Engineer: The target is a bacterial SCP2 domain-containing protein: MTAVFPSDEWLKGLEEKLNSDRKYAEIAKDWEGDLVFVIEPEGNLKEQLTFYLDLWHGSCRKVEYKPSLKSYPNPTFILTASYDNITEILSGKMNPMTAMMTSKLKVKGSLGYMMRNVPTVLDFVRVAQEATEEIL

The starting nanobody, numbered sequentially along the chain, is: EVQLVESGGGLVQPGGSLTLSCAASGFTVSDYFMAWYRQAPGKKRELVAGIVIFGMTAYMDSVKGRFTISRDNAKNSVYLQMNSLRAEDTAVYYCAALDGRSPNPKEYWGQGTLVTVSS

Co-folded model of the target and the binder:
Amino acid sequence: MTAVFPSDEWLKGLEEKLNSDRKYAEIAKDWEGDLVFVIEPEGNLKEQLTFYLDLWHGSCRKVEYKPSLKSYPNPTFILTASYDNITEILSGKMNPMTAMMTSKLKVKGSLGYMMRNVPTVLDFVRVAQEATEEIL
Amino acid sequence: EVQLVESGGGLVQPGGSLTLSCAASGFTVSDYFMAWYRQAPGKKRELVAGIVIFGMTAYMDSVKGRFTISRDNAKNSVYLQMNSLRAEDTAVYYCAALDGRSPNPKEYWGQGTLVTVSS
Repeated sequence: MTAVFPSDEWLKGLEEKLNSDRKYAEIAKDWEGDLVFVIEPEGNLKEQLTFYLDLWHGSCRKVEYKPSLKSYPNPTFILTASYDNITEILSGKMNPMTAMMTSKLKVKGSLGYMMRNVPTVLDFVRVAQEATEEIL
Repeated sequence: EVQLVESGGGLVQPGGSLTLSCAASGFTVSDYFMAWYRQAPGKKRELVAGIVIFGMTAYMDSVKGRFTISRDNAKNSVYLQMNSLRAEDTAVYYCAALDGRSPNPKEYWGQGTLVTVSS
């Protein structure tokens, strides 16, 4: 259920937790949009890392670690950050909404949708924190 | 009709203060992400401050501690209190309302109000 971030095991654990967490199911019940994360190398991450989540109406329908870019040509959101910024968000040291507004987490897609859905975004990050045993 | 009308811009000396106002009609400000953007000549428009529907605020780093966004639901208005103004704050300031109810959002913008910080 918990795993070392980043890893395929971590992403699978996150999928399982998102689909079993009753609080997330209620808070995110109206969320419509898949996510591609692009994590730029910094610190302990030596190469760019991408992963995918299909988030829909309080569920996670699919995840993919290091996907082919051709598999997801039109994601609802592309979220780009350096590894250190991602780890600060995941460890609770940086608020994800402030990160989006200051471009430490760059959003391709509707910023208005993100800003209207702050509780959903924060609760997604809560579940991700709970899926994390250790950050490399 | 959705309208956003900015006011309060003007000429001010460095170190001075201004309050910008944005009066909204045709929608309720508490239902939208309300933001102030600015655009200096030859520069891209940038987000200065925002307030989300449940009241959390955020600011770009260069204005944090100097600017304060607020919302008055009774007057259907948002404000930007700007203190300790600097020459680099000179820009046209725009009020914006971003409708994030679906992934295909609508954005509404005012005509802008000019702020000039000059000695």

Analyst: All structures and binding outcomes here are model predictions, with nothing measured.

Engineer: What happens to affinity when V52N and F54Y are introduced into the binder?

Analyst: Predicted affinity rises, and this candidate becomes the current lead. In CDR2, Asn52 keeps valine's contact with target Met115 but loses Val118. Phe54 lay against target Val118 and Pro119; Tyr54 meets Arg116 and Val118 and hydrogen-bonds to the Arg116 backbone. Binder Leu98 loses target Gly112. The new bond may help, though the mutations are not separated.

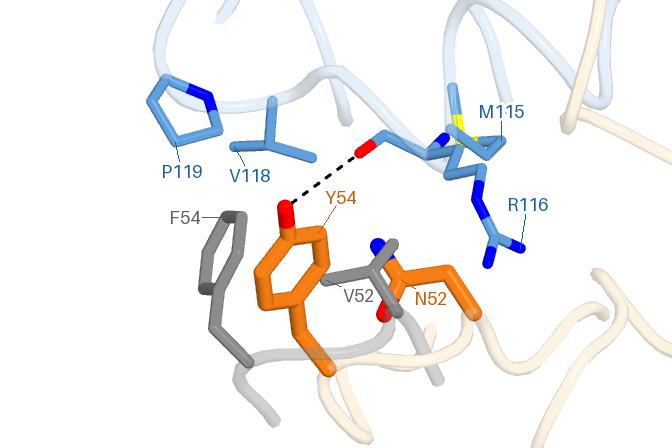
V52N and F54Y near target Met115, Arg116, Val118 and Pro119, with old side chains gray, new ones orange and target residues blue. Each close-up shows one of several predicted models, with close polar atoms joined by dashes; some don't hold up in repeat predictions, and the text doesn't count them.

Engineer: Is the A58E and Y59L variant worth synthesizing for tighter binding?

Analyst: No, it is predicted to bind far worse. In CDR2, Ala58 rests on target Met101, and Tyr59 grazes target Thr102. The candidate has no reliable pose, so a poor fit of charged glutamate against methionine is only an inference.

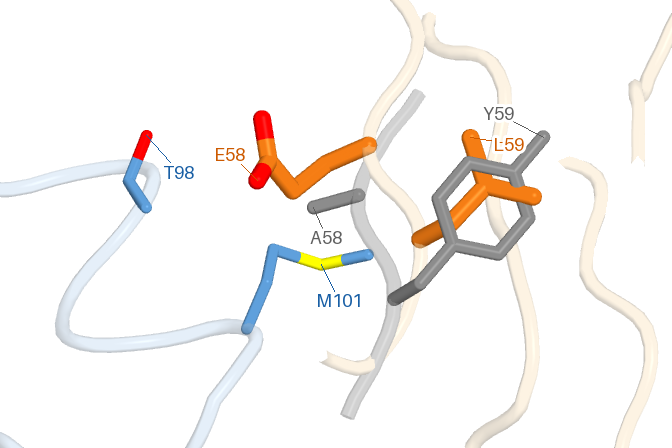
A58E and Y59L near target Thr98 and Met101.

Engineer: Would R101A with S102T tighten or loosen the grip?

Analyst: Tighten it, in the model, making this the current lead. In CDR3, Ala101 only brushes target Tyr113 and Arg116, where arginine leaned on Arg116. Thr102, like serine, skims target Ser110 and Tyr113. Binder Ala58 gains target Thr98, and binder Pro105 gains target Gly109, so the benefit may be indirect.

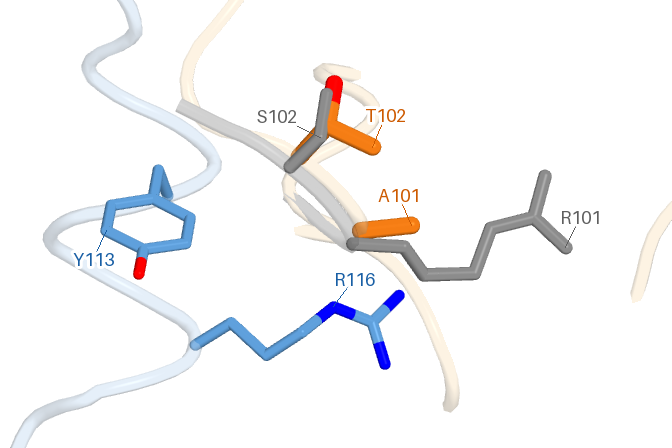
R101A and S102T near target Tyr113 and Arg116.

Engineer: If we introduce D99Y and G100S, should the binder improve?

Analyst: No, expect a steep decline, with no dependable binding mode. In CDR3, Asp99 lightly touches target Ser110 and Gly112, while the Gly100 backbone hydrogen-bonds to target Arg116. Larger residues may distort this stretch.

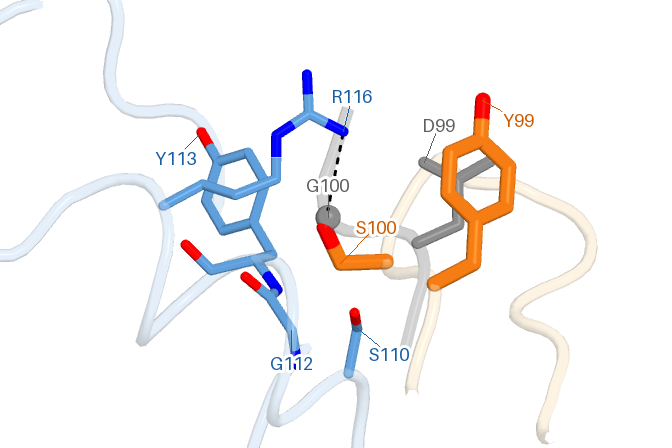
D99Y and G100S near target Ser110, Gly112, Tyr113 and Arg116.

Engineer: What happens to affinity with Y54L and P103Y?

Analyst: Predicted affinity falls sharply, and the binder's placement is uncertain. Leucine lacks the hydroxyl that Tyr54 offers the target's Arg116 backbone. In CDR3, Pro103 sits against target Tyr113, and tyrosine there might crowd the site or reshape the loop.

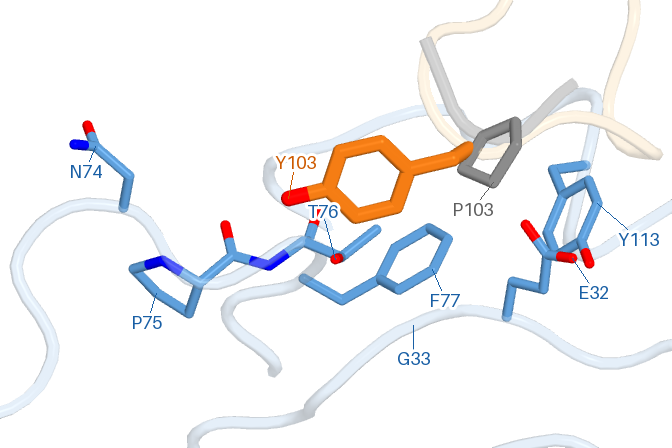
P103Y laid onto the earlier design's pose, near target Glu32, Thr76 and Tyr113.

Engineer: Is Y54M with L98R worth making?

Analyst: No, computed binding is much weaker, without a trustworthy pose. Methionine cannot reproduce the ring and hydroxyl that Tyr54 now presents to target Arg116, Val118 and Pro119. In CDR3, arginine puts a charge where Leu98 meets hydrophobic target Leu111. Either could hurt.

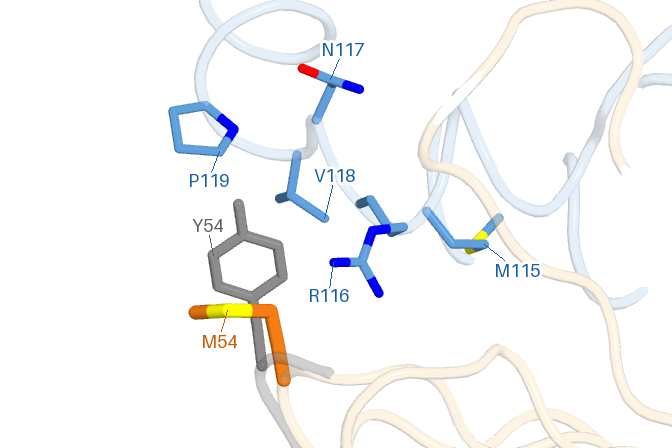
Y54M near target Arg116, Val118 and Pro119.

Engineer: Would F33W and M56L tighten or loosen the grip?

Analyst: Loosen it greatly, the model predicts, leaving no convincing complex. Phe33 in CDR1 nestles against target Met101, Leu111 and Met115, and Met56 in CDR2 against Met97 and Val118. Tryptophan may be too large, or branched leucine may fit less well than flexible methionine.

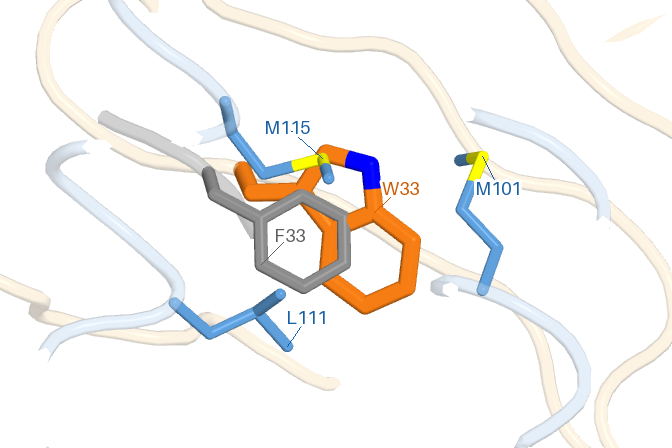
F33W near target Met101, Leu111 and Met115.

Engineer: Should we expect improvement from Y54F and A101V?

Analyst: No, expect a decline. Phe54 keeps only target Val118, losing Pro119 and both the packing and hydrogen bond with Arg116. Binder Val101 stays as peripheral as alanine. Binder Asp99 gains a salt bridge to target Arg116, while binder Ala58 loses target Thr98. The missing hydroxyl is a plausible cause, though not an isolated one.

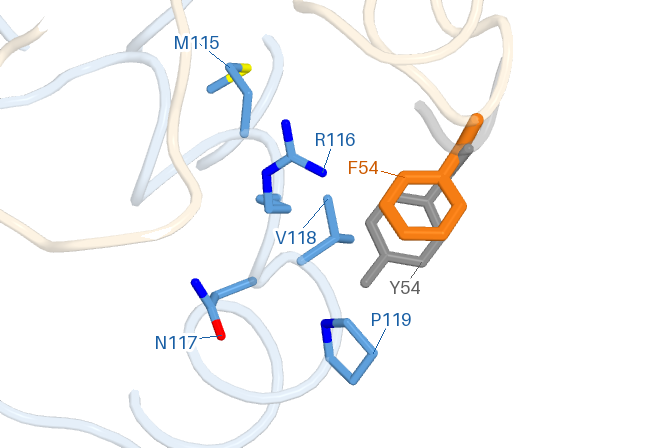
Y54F near target Arg116, Val118 and Pro119.

Engineer: What do G50L and I53A do to affinity?

Analyst: It is predicted to fall steeply, and no pose is well supported. In CDR2, Gly50 just reaches target Met101, and Ile53 lies along target Arg116. Leucine may lack room, while alanine probably gives up packing.

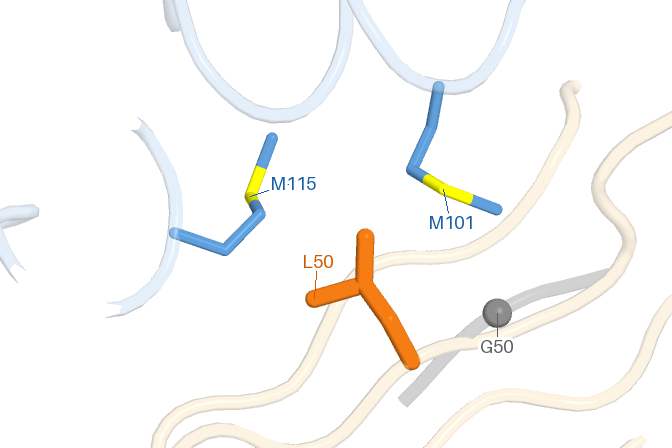
G50L near target Met101 and Met115.

Engineer: Is Y54F with P105D worth synthesizing?

Analyst: No, expect far weaker binding, with the geometry unresolved. Position 54 again loses its hydroxyl. In CDR3, aspartate replaces the rigid Pro105 ring resting on target Gly109 and Ser110, which may add to the cost.

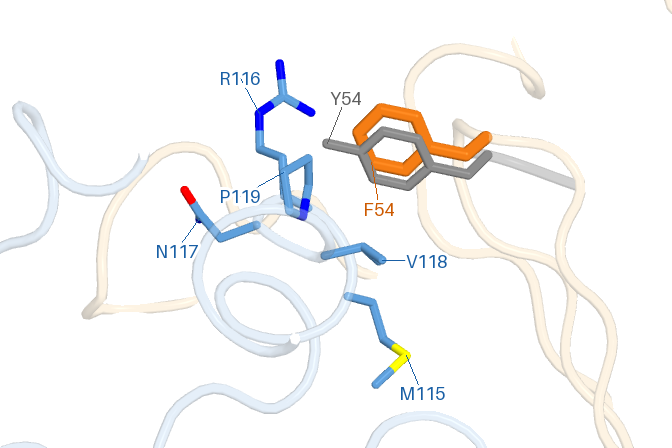
Y54F beside target residues Met115 through Pro119.

Engineer: Would F33W with Y54Q tighten or loosen the hold?

Analyst: Loosen it considerably, according to the model, which cannot place the binder reliably. Tryptophan may crowd target Met101, Leu111 and Met115. Glutamine can hydrogen-bond, but lacks tyrosine's broad ring for target Arg116, Val118 and Pro119.

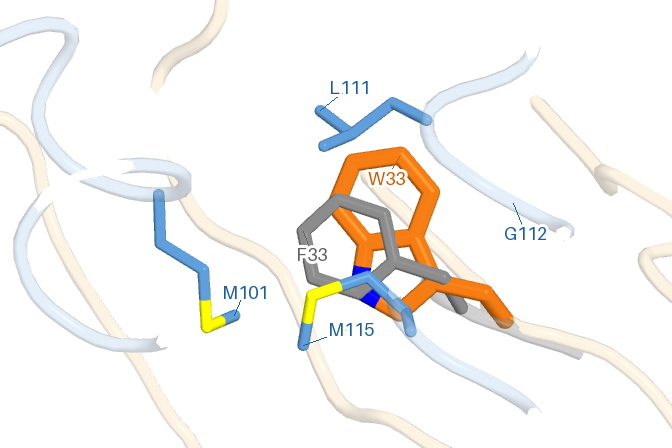
F33W near target Met101, Leu111, Gly112 and Met115.

Engineer: If we introduce A58G and A101R, should the binder improve?

Analyst: Yes, improvement is expected, and this becomes the current lead. Gly58 only grazes target Met101 and Thr102, where alanine pressed on Thr98 and Met101. The restored binder Arg101 lies against target Arg116 despite their like charges. These contacts do not readily explain the gain, and candidates have now improved both on removing and on restoring this arginine.

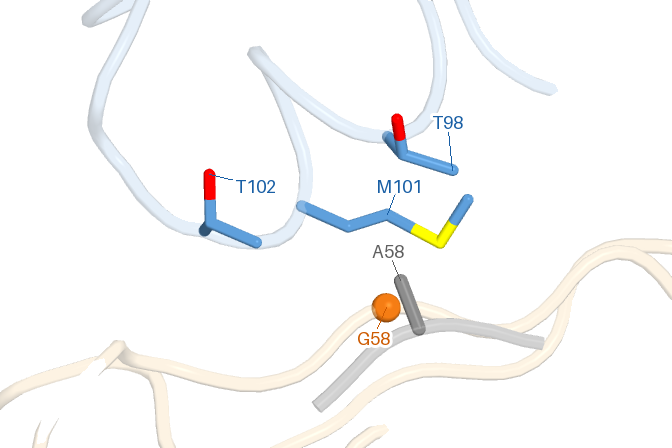
A58G near target Thr98, Met101 and Thr102.

Engineer: What happens to affinity with T57M and T102Q?

Analyst: Modelled affinity falls. In CDR2, Met57 keeps threonine's faint contact with target Met101 but not Thr98. Binder Gln102 skims target Ser110 and Tyr113, as threonine did. However, binder Gly100 loses its bond to target Arg116, and binder Pro105 loses target Gly109, suggesting that CDR3 shifts.

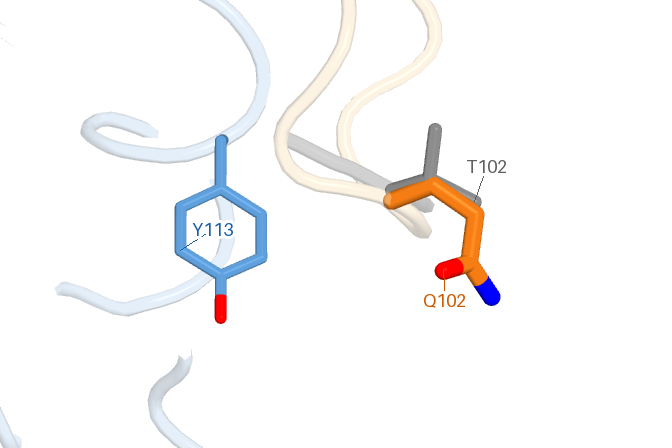
T102Q near target Tyr113.

Engineer: Is M56Y with G100L worth making?

Analyst: No, it is predicted to bind much worse, with no credible pose. Tyrosine may be too bulky where Met56 meets target Met97 and Val118, and leucine may disturb Gly100's backbone bond to target Arg116.

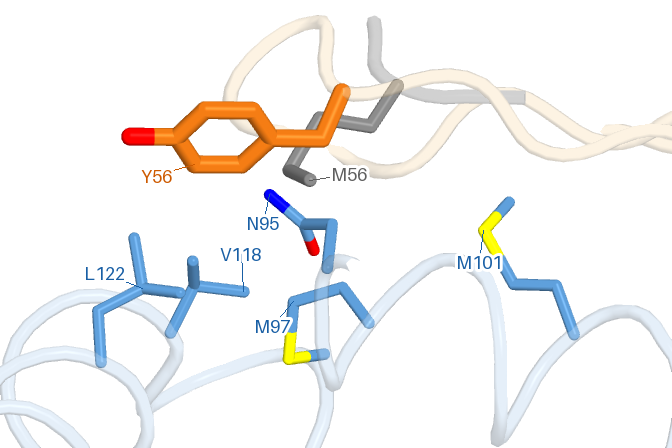
M56Y near target Met97, Met101 and Val118.

Engineer: Would L98S and R101Y tighten or loosen the grip?

Analyst: Neither, by prediction, so the current lead stays. Ser98 gives up target Leu111 for glancing contacts with Ser110 and Gly112. Tyr101 keeps the packing against target Arg116 without the like charge. The backbone bond to Arg116 passes from binder Gly100 to Asp99, while binder Tyr54 and Pro105 lose target Pro119 and Gly109, respectively. Gains and losses may cancel.

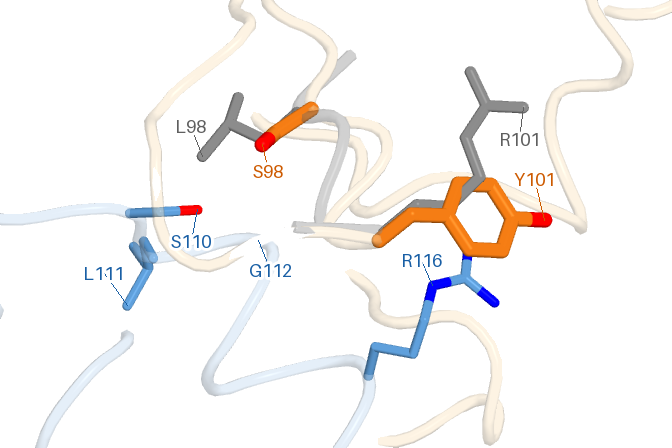
L98S and R101Y near target Ser110, Leu111, Gly112 and Arg116.

Engineer: Should F33A with P105D improve the binder?

Analyst: No, expect a large decline. Ala33 keeps target Met115 but loses Met101 and Leu111, and Asp105 makes no lasting contact where proline met target Gly109 and Ser110. Binder Tyr54 loses target Pro119, and binder Gly100 its hydrogen bond. Binder Asp99 gains a backbone bond and salt bridge to target Arg116, and binder Pro103 reaches target Thr76, but these apparently cannot compensate.

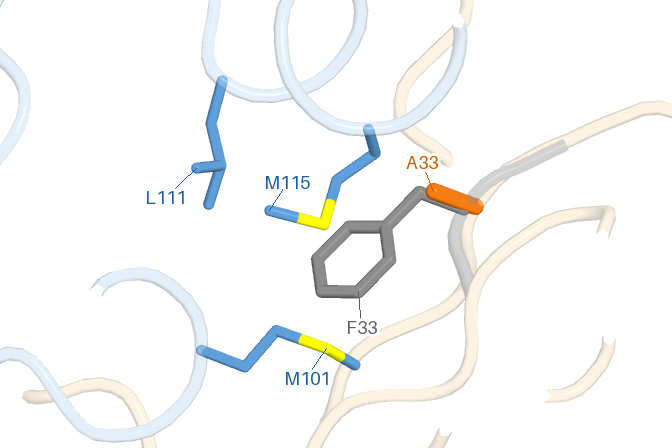
F33A near target Met101, Leu111 and Met115.

Engineer: What happens to affinity with F33A and M56G?

Analyst: Computed affinity drops heavily, and the arrangement is uncertain. The mutations strip away side chains covering target Met101, Leu111, Met115, Met97 and Val118, probably removing much of the hydrophobic contact.

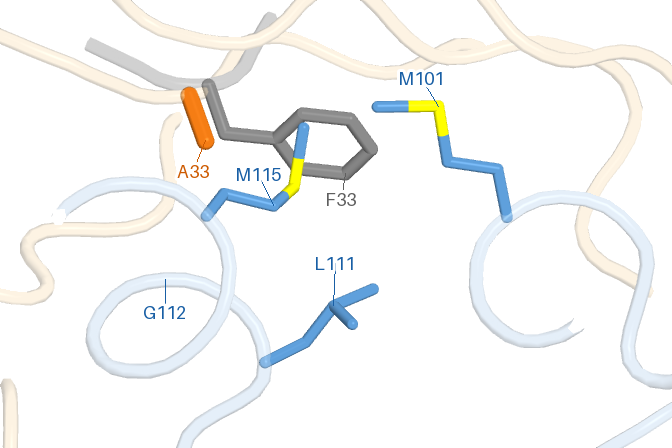
F33A near target Met101, Leu111, Gly112 and Met115.

Engineer: Which candidate is best overall?

Analyst: The current lead, carrying V52N, F54Y, A58G and S102T. It is predicted to bind far better than the start, with moderate confidence in its interface. Its sequence is: EVQLVESGGGLVQPGGSLTLSCAASGFTVSDYFMAWYRQAPGKKRELVAGINIYGMTGYMDSVKGRFTISRDNAKNSVYLQMNSLRAEDTAVYYCAALDGRTPNPKEYWGQGTLVTVSS

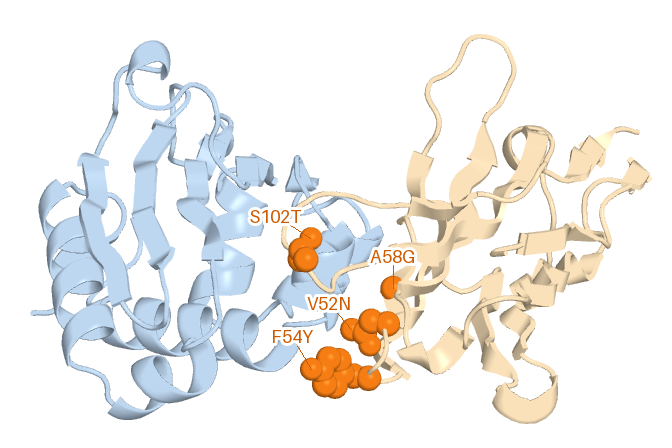
The final complex, with the target pale blue, the binder pale orange and side chains that differ from the start as orange spheres.

Engineer: What does this target want from a binder?

Analyst: The predictions favor well-fitted hydrophobic cover for its methionine-rich helices: binder Phe33 on target Met101, Leu111 and Met115, binder Met56 on target Met97 and Val118, and framework Leu47 on target Met101. They also favor surrounding target Arg116, through binder Ile53, backbone bonds from Asp31 and Gly100, and Tyr54, which supplies both a ring and a hydroxyl.

Around that core, the favored binder has Asn52 against target Met115, small residues at 50 and 58, and prolines at 103 and 105. Its framework Asp61 forms a salt bridge with target Lys104. Binder position 101 appears tolerant.

The predictions argue against resizing Phe33, replacing Tyr54, Met56 or either proline, and adding bulk at 50, 58 or 100. Because the mutations come in pairs, each single-position preference remains an inference.